Researcher: The target is a YolD-like family protein from Paenibacillus, possibly a single domain of it: MVSQIEKSKLDRPSLNETKYEEIIRTMGVAIFNELLVEVSIWSDYGLQKMIGKIPKVSPVTKQIQVENDKEYAWIGIEDIMDIILQ

The binder is a nanobody, starting from this sequence: QVQLVESGGGLVQAGGSLRLSCAASGFTVSTDSMYWYRQAPGKEREWVAAIFASGGSTEYADSVKGRFTISRDNAKNTVYLQMNSLKPEDTAVYYCYVYVSPNYWGQGTQVTVSA

How does it sit on the target?

Modeller: Neither it nor any mutant has been made or tested, so all structures and binding effects are predictions. Numbering runs sequentially along each chain, with no antibody scheme.

The nanobody's framework residues Tyr37, Trp47 and Trp105 lie along the target's loop from Leu10 to Ser14. CDR1 reaches the target's Pro13, Leu47, Lys49 and Asp82, while CDR2 covers Leu15, Asn16, Lys19, Glu22, Met81 and Asp82. CDR3 meets Leu10 and the strand from Leu47 to Lys49. Each mutant is compared with the parent, the best design so far.

Researcher: Asp32 in CDR1 forms a salt bridge with the target's Lys49. What does Asp32Gln do?

Modeller: It scores about level with the parent, which stays. Gln32 hydrogen-bonds to the same lysine, so a neutral partner seems an adequate substitute.

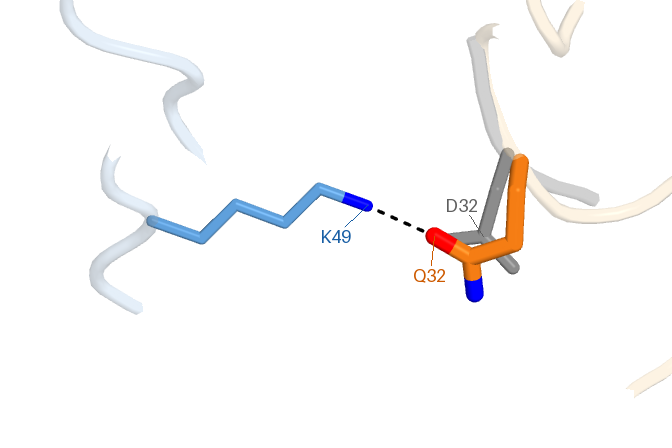
Asp32Gln beside the target's Lys49, with the old side chain gray, the new one orange and target residues blue. These views use one predicted model apiece and draw its polar contacts as dashes; the text goes by what most predictions agree on, which may be fewer bonds.

Researcher: Glu59 in CDR2 rests on the target's Leu15 and Asn16 and hydrogen-bonds to the Asn16 backbone. What about Glu59Asp?

Modeller: The modelled interaction is essentially unchanged, and Glu59 stays. The shorter acid keeps those contacts and adds another hydrogen bond to Asn16, without evident benefit.

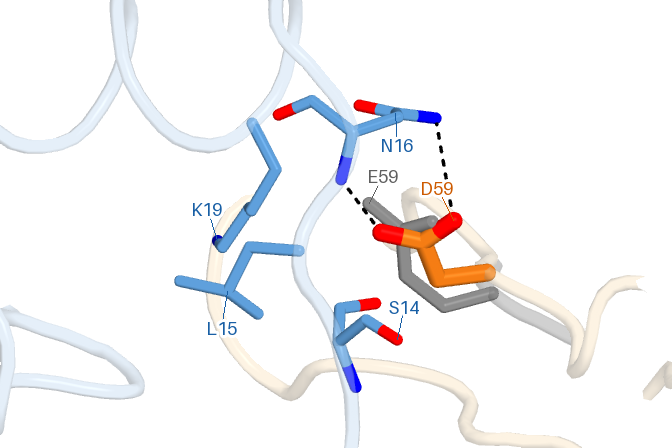
Glu59Asp with the target's Ser14, Leu15, Asn16 and Lys19.

Researcher: Ser33 in CDR1 hydrogen-bonds to the target's Asp82, and Ala53 in CDR2 grazes Asp82 and Ile84. Suppose we combine Ser33Lys and Ala53Leu?

Modeller: That mutant is a far poorer predicted binder, with no reliable placement on the target. Two larger side chains may crowd the area around Asp82, but their effects can't be separated.

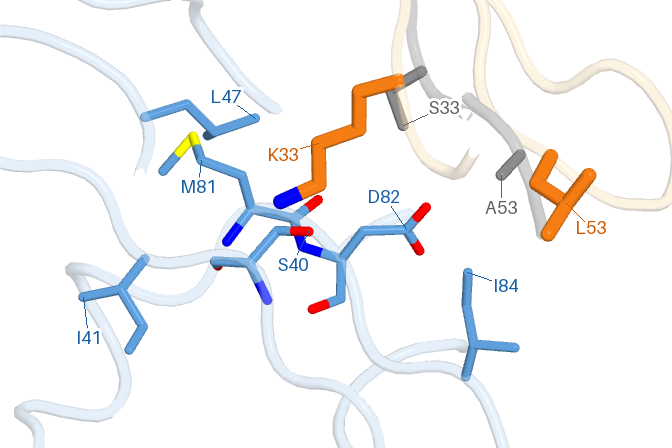
Ser33Lys and Ala53Leu, overlaid on the parent's pose, near the target's Met81, Asp82 and Ile84.

Researcher: Tyr97 in CDR3 lies against the target's Leu10 and hydrogen-bonds to the backbone of its Leu47. How does Tyr97Phe fare?

Modeller: It scores below the parent, and its pose is uncertain. Phenylalanine lacks only the hydroxyl, which suggests that the hydrogen bond helps seat CDR3.

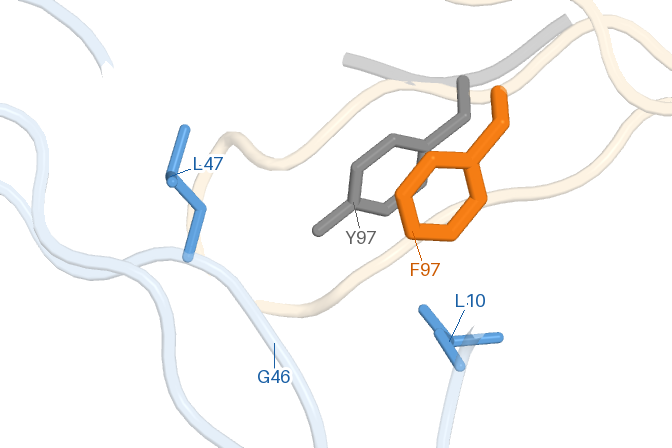
Tyr97Phe with the target's Leu10, Gly46 and Leu47.

Researcher: Tyr35 in CDR1 presses on the target's Pro13 and Leu47. What happens with Tyr35Leu?

Modeller: The modelled interaction gets stronger, and this mutant becomes the parent. Leu35 only brushes the target's Pro13, Trp42 and Leu47. Elsewhere, the binder's Ser54 now meets Ile84 and its Asn103 bonds to the Tyr45 backbone, although Ser33 loses its bond to Asp82. A smaller side chain may let the surfaces settle together differently.

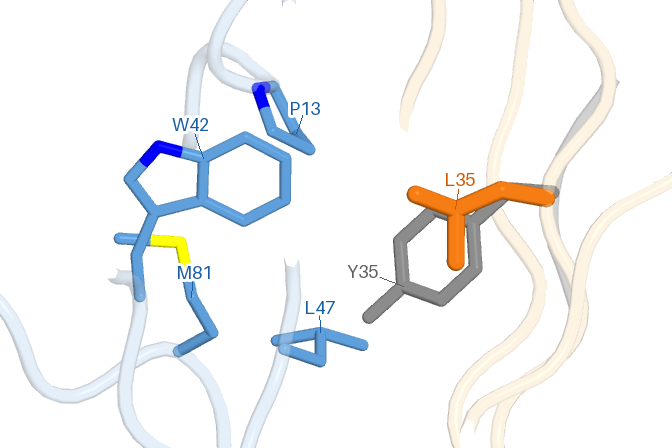
Tyr35Leu with the target's Pro13, Trp42, Leu47 and Met81.

Researcher: Tyr99 in CDR3 covers the target's Leu47, Gln48 and Lys49, and the binder's Glu59 still holds Leu15 and Asn16. What about Tyr99Ile with Glu59Asp?

Modeller: The pair scores far below the parent and yields no dependable pose. Glu59Asp alone made little difference in the earlier parent, so suspicion falls on losing the broad ring along the strand, though Tyr99Ile isn't isolated.

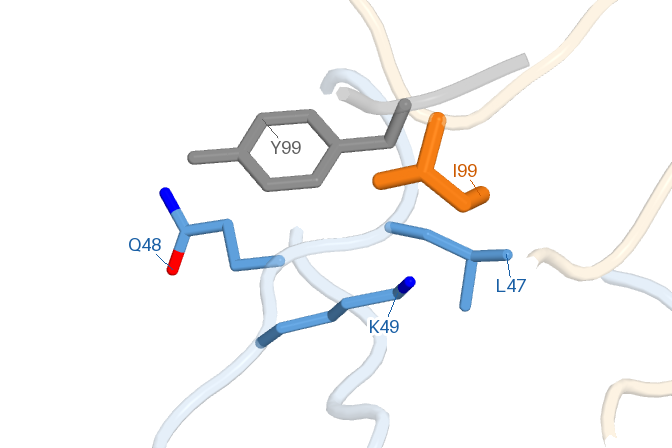
Tyr99Ile, overlaid on the parent's pose, with the target's Leu47, Gln48 and Lys49.

Researcher: Asn103 in CDR3 has that hydrogen bond to the target's Tyr45 backbone. And Asn103Phe?

Modeller: Predicted binding is much weaker, and the binder's position is unresolved. A phenyl ring can't supply the hydrogen bond and may also be too bulky here.

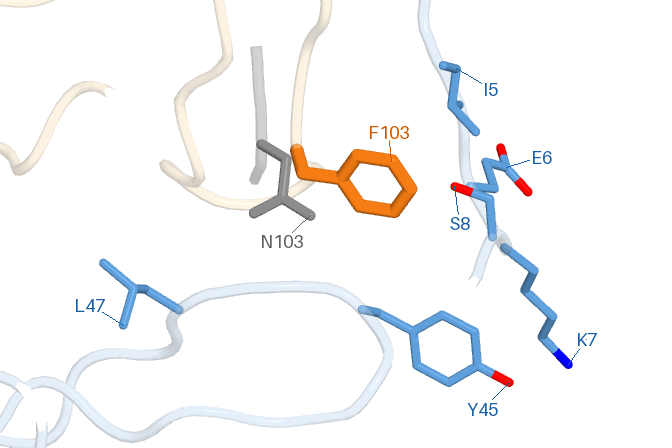
Asn103Phe with the target's Ile5 to Ser8, Tyr45 and Leu47.

Researcher: Back at the binder's Tyr97, which links the target's Leu10 and Leu47 backbone, what does Tyr97His give?

Modeller: A far poorer predicted binder, without a trustworthy pose. Histidine can hydrogen-bond, but it probably falls short of where the tyrosine hydroxyl reaches and offers leucine less nonpolar surface.

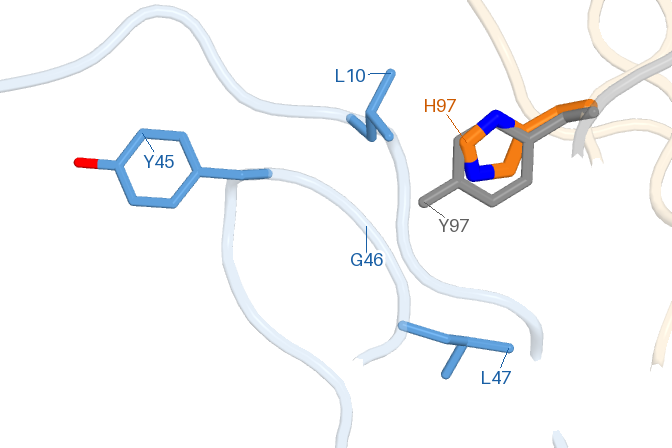
Tyr97His with the target's Leu10, Tyr45, Gly46 and Leu47.

Researcher: Phe52 in CDR2 sits among the target's Leu15, Lys19, Met81 and Asp82. How about Phe52Asn?

Modeller: The modelled interaction gets much weaker, and no convincing complex emerges. A small polar amide likely can't cover the leucine, the methionine and the lysine's hydrocarbon stem as a ring does.

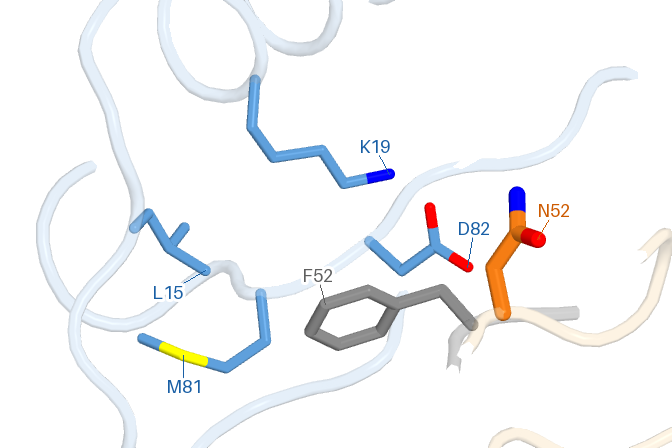
Phe52Asn, overlaid on the parent's pose, with the target's Leu15, Lys19, Met81 and Asp82.

Researcher: The binder's Ala53 has only glancing contact with the target's Asp82 and Ile84. What comes of Ala53Lys?

Modeller: It scores below the parent. Lys53 forms a salt bridge with the target's Glu38, lies on Ile84 and bonds to Asp82 through its own backbone. It also comes close to the target's Lys49, and that repulsion may outweigh the gains.

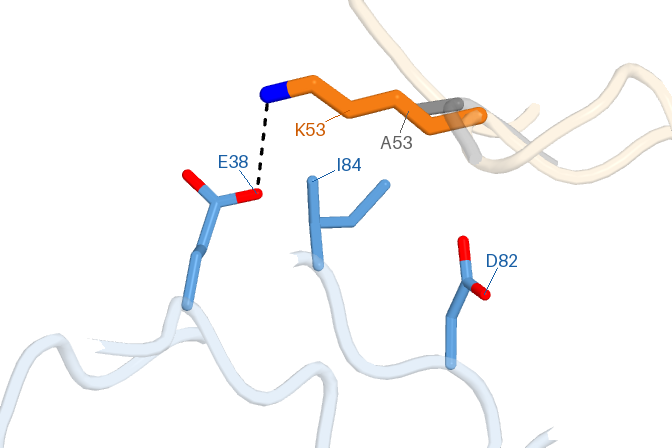
Ala53Lys with the target's Glu38, Asp82 and Ile84.

Researcher: What if Tyr97Arg replaces the ring touching the target's Leu10 and Leu47 backbone?

Modeller: That mutant falls far below the parent, with no credible docking. Arginine has length and hydrogen-bond donors, but a flexible, charged chain probably suits these leucines poorly. Together, the substitutions here suggest that both ring and hydroxyl matter.

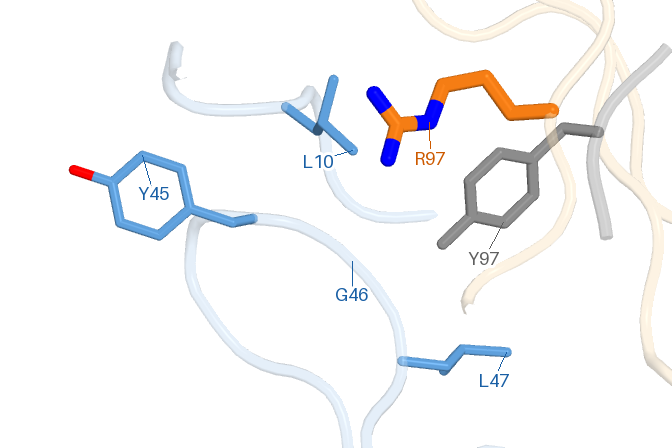
Tyr97Arg with the target's Leu10, Tyr45, Gly46 and Leu47.

Researcher: The binder's Asp32 still pairs with the target's Lys49. What does Asp32Glu do?

Modeller: It gives a better predicted binder and takes over as parent. The salt bridge persists, and the binder's Tyr97 now also leans on the target's Leu47. Equally long glutamine made no difference earlier, so extra reach combined with charge may ease the fit.

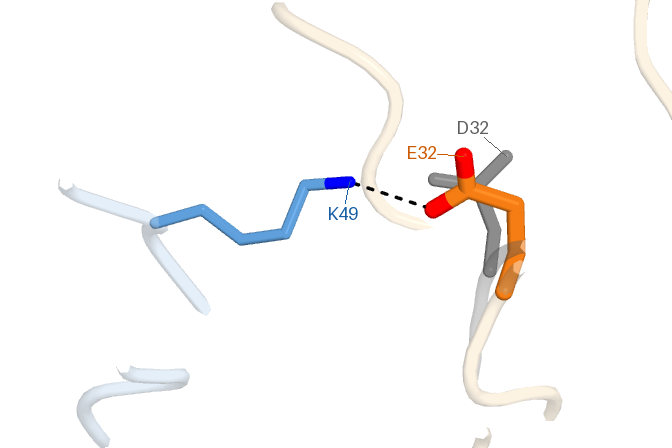
Asp32Glu beside the target's Lys49.

Researcher: The binder's Leu35 skims the target's Pro13, Trp42 and Leu47, while its Phe52 contacts Leu15, Lys19, Met81 and Asp82. What about Leu35Ile with Phe52Trp?

Modeller: This mutant scores above the parent, and both mutations carry forward. Ile35 nestles against Pro13. Trp52 keeps phenylalanine's contacts and extends to the target's Pro13 and Leu47. The binder's Trp47 also gains contact with Arg12, and Glu59 a hydrogen bond to Asn16. The larger ring may fill space beside the compact isoleucine, but neither mutation can be credited alone.

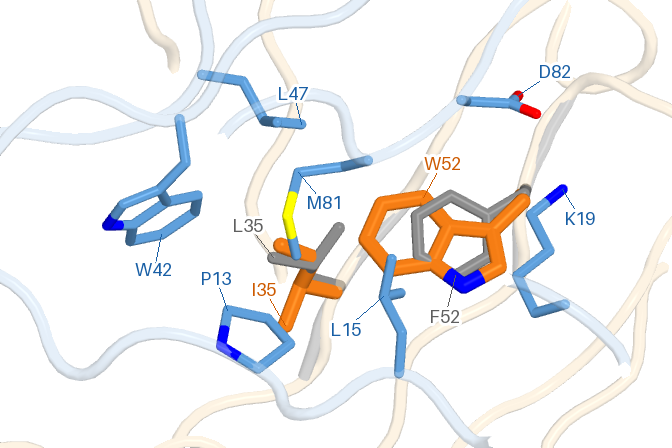
Leu35Ile and Phe52Trp with the target's Pro13, Leu15, Lys19, Trp42, Leu47, Met81 and Asp82.

Researcher: With the binder's Asn103 still bonded to the target's Tyr45 backbone, how does Asn103Ile fare?

Modeller: The modelled interaction gets weaker. Ile103 hardly reaches the target's Tyr45 and Leu47, so it seems to surrender a hydrogen bond for very little packing.

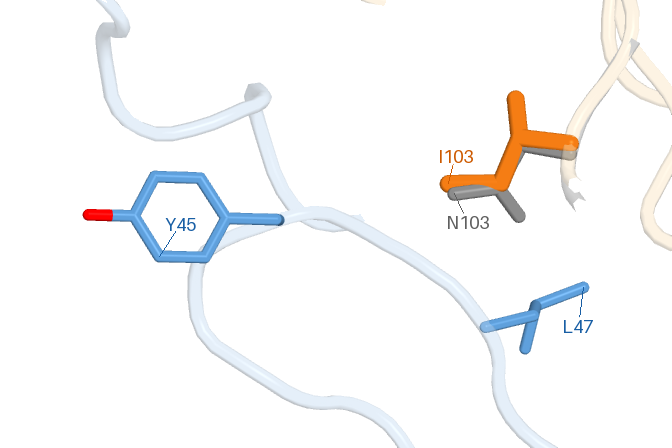
Asn103Ile with the target's Tyr45 and Leu47.

Researcher: Ser54 in CDR2 hydrogen-bonds to the target's Lys19 and Asp82, also bonds to Asp82 through its backbone, and touches Ile84. And Ser54Arg?

Modeller: It is a poorer predicted binder. Only the Ile84 contact survives, and no salt bridge forms with Asp82. Arginine is probably too long for the spot where serine links both charged residues.

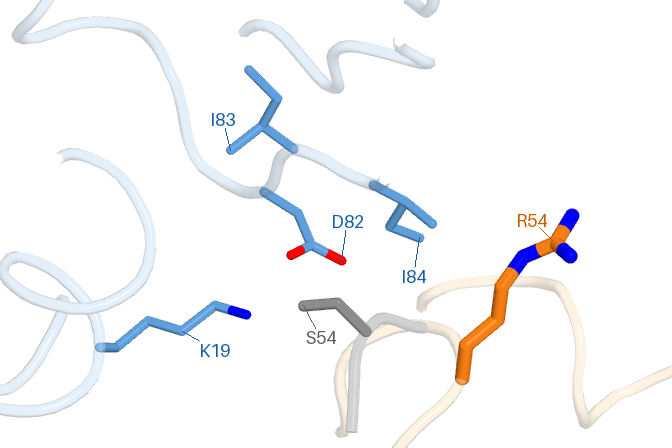
Ser54Arg with the target's Lys19, Asp82, Ile83 and Ile84.

Researcher: The binder's Trp52 spans the patch around the target's Leu15, Leu47 and Met81, and the Ala53 backbone now bonds to Asp82. What about Trp52Ile with Ala53Tyr?

Modeller: The combination scores far below the parent and has no well-defined pose. Isoleucine may underfill the patch, tyrosine may crowd its edge, or both.

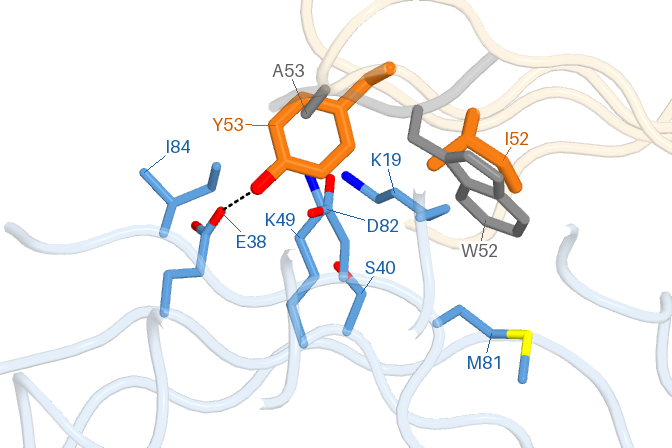
Trp52Ile and Ala53Tyr with the target's Lys19, Glu38, Lys49, Met81, Asp82 and Ile84.

Researcher: The binder's Ile35 and Trp52 both touch the target's Pro13. What if Ile35Tyr and Trp52Phe restore the starting residues?

Modeller: The modelled interaction gets much weaker. Tyr35 again contacts the target's Pro13 and Leu47, but Phe52 reaches neither. The binder's Trp47 loses Arg12, and its Ser57 loses a hydrogen bond to Lys19. The patch seems better covered with the bulk at position 52 than at 35.

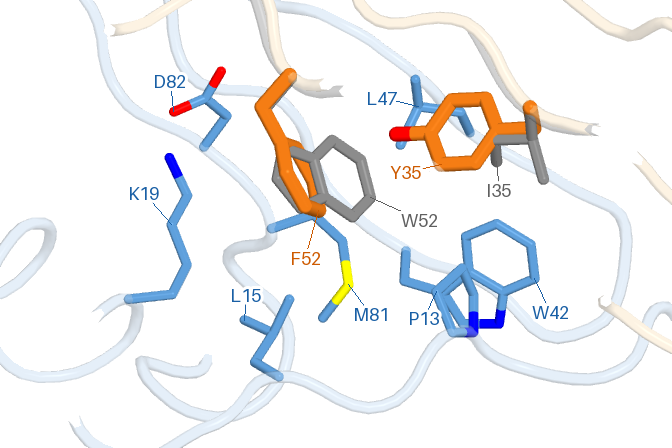
Ile35Tyr and Trp52Phe with the target's Pro13, Leu15, Lys19, Trp42, Leu47, Met81 and Asp82.

Researcher: The binder's Trp52 and Ser54 both contact the target's Lys19 and Asp82. How do Trp52Tyr and Ser54Asp fare together?

Modeller: They make a far poorer predicted binder. Tyr52 retains only the target's Leu15 and Lys19. Asp54 keeps the backbone bond to Asp82 and forms a salt bridge with Lys19, but sits near the negative Glu22 and Asp82. The binder's Ser57 also lets go of Lys19. Lost packing and repulsion could both contribute.

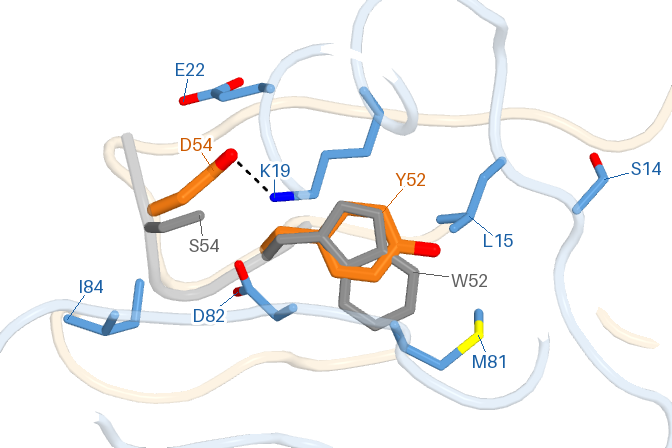
Trp52Tyr and Ser54Asp with the target's Leu15, Lys19, Glu22, Met81 and Asp82.

Researcher: Which design is best overall?

Modeller: The one carrying Asp32Glu, Tyr35Ile and Phe52Trp. It scores far above the start, and its interface is confidently predicted. Its sequence is: QVQLVESGGGLVQAGGSLRLSCAASGFTVSTESMIWYRQAPGKEREWVAAIWASGGSTEYADSVKGRFTISRDNAKNTVYLQMNSLKPEDTAVYYCYVYVSPNYWGQGTQVTVSA

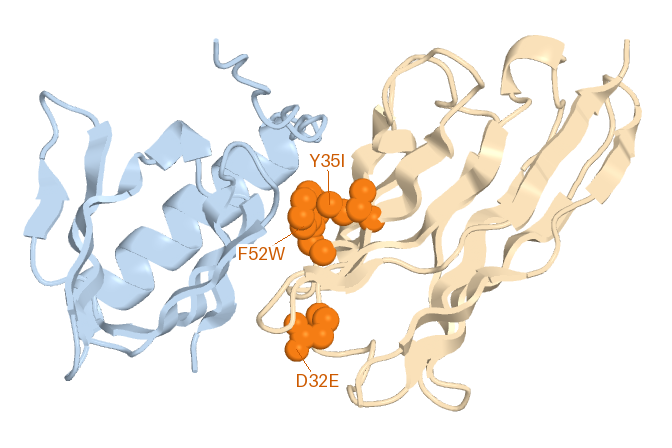
The final complex, with the target pale blue, the binder pale orange and side chains that differ from the start as orange spheres.

Researcher: So what does this target want from a binder?

Modeller: The predictions favor tryptophan at binder position 52, covering the target's Pro13, Leu15, Leu47 and Met81, paired with a compact aliphatic residue at 35. They favor glutamate at 32 facing Lys49, and small residues at 33, 53 and 54 around Asp82, with Ser54 also bonding to Lys19.

In CDR3, they favor Tyr97 for its ring and hydroxyl, Asn103 for its bond to the target's Tyr45 backbone, and probably Tyr99 along the strand. At 59, either acid appears to serve. The framework's Tyr37, Trp47 and Trp105 hold the target's Leu10 to Ser14 loop, though their importance is untested.

They argue against shrinking the ring at 52, replacing the hydrogen-bonding groups at 97 and 103 with nonpolar ones, and putting charges at 53 or 54. The target mixes acids and bases there, so a new salt bridge can bring a repulsive neighbour with it.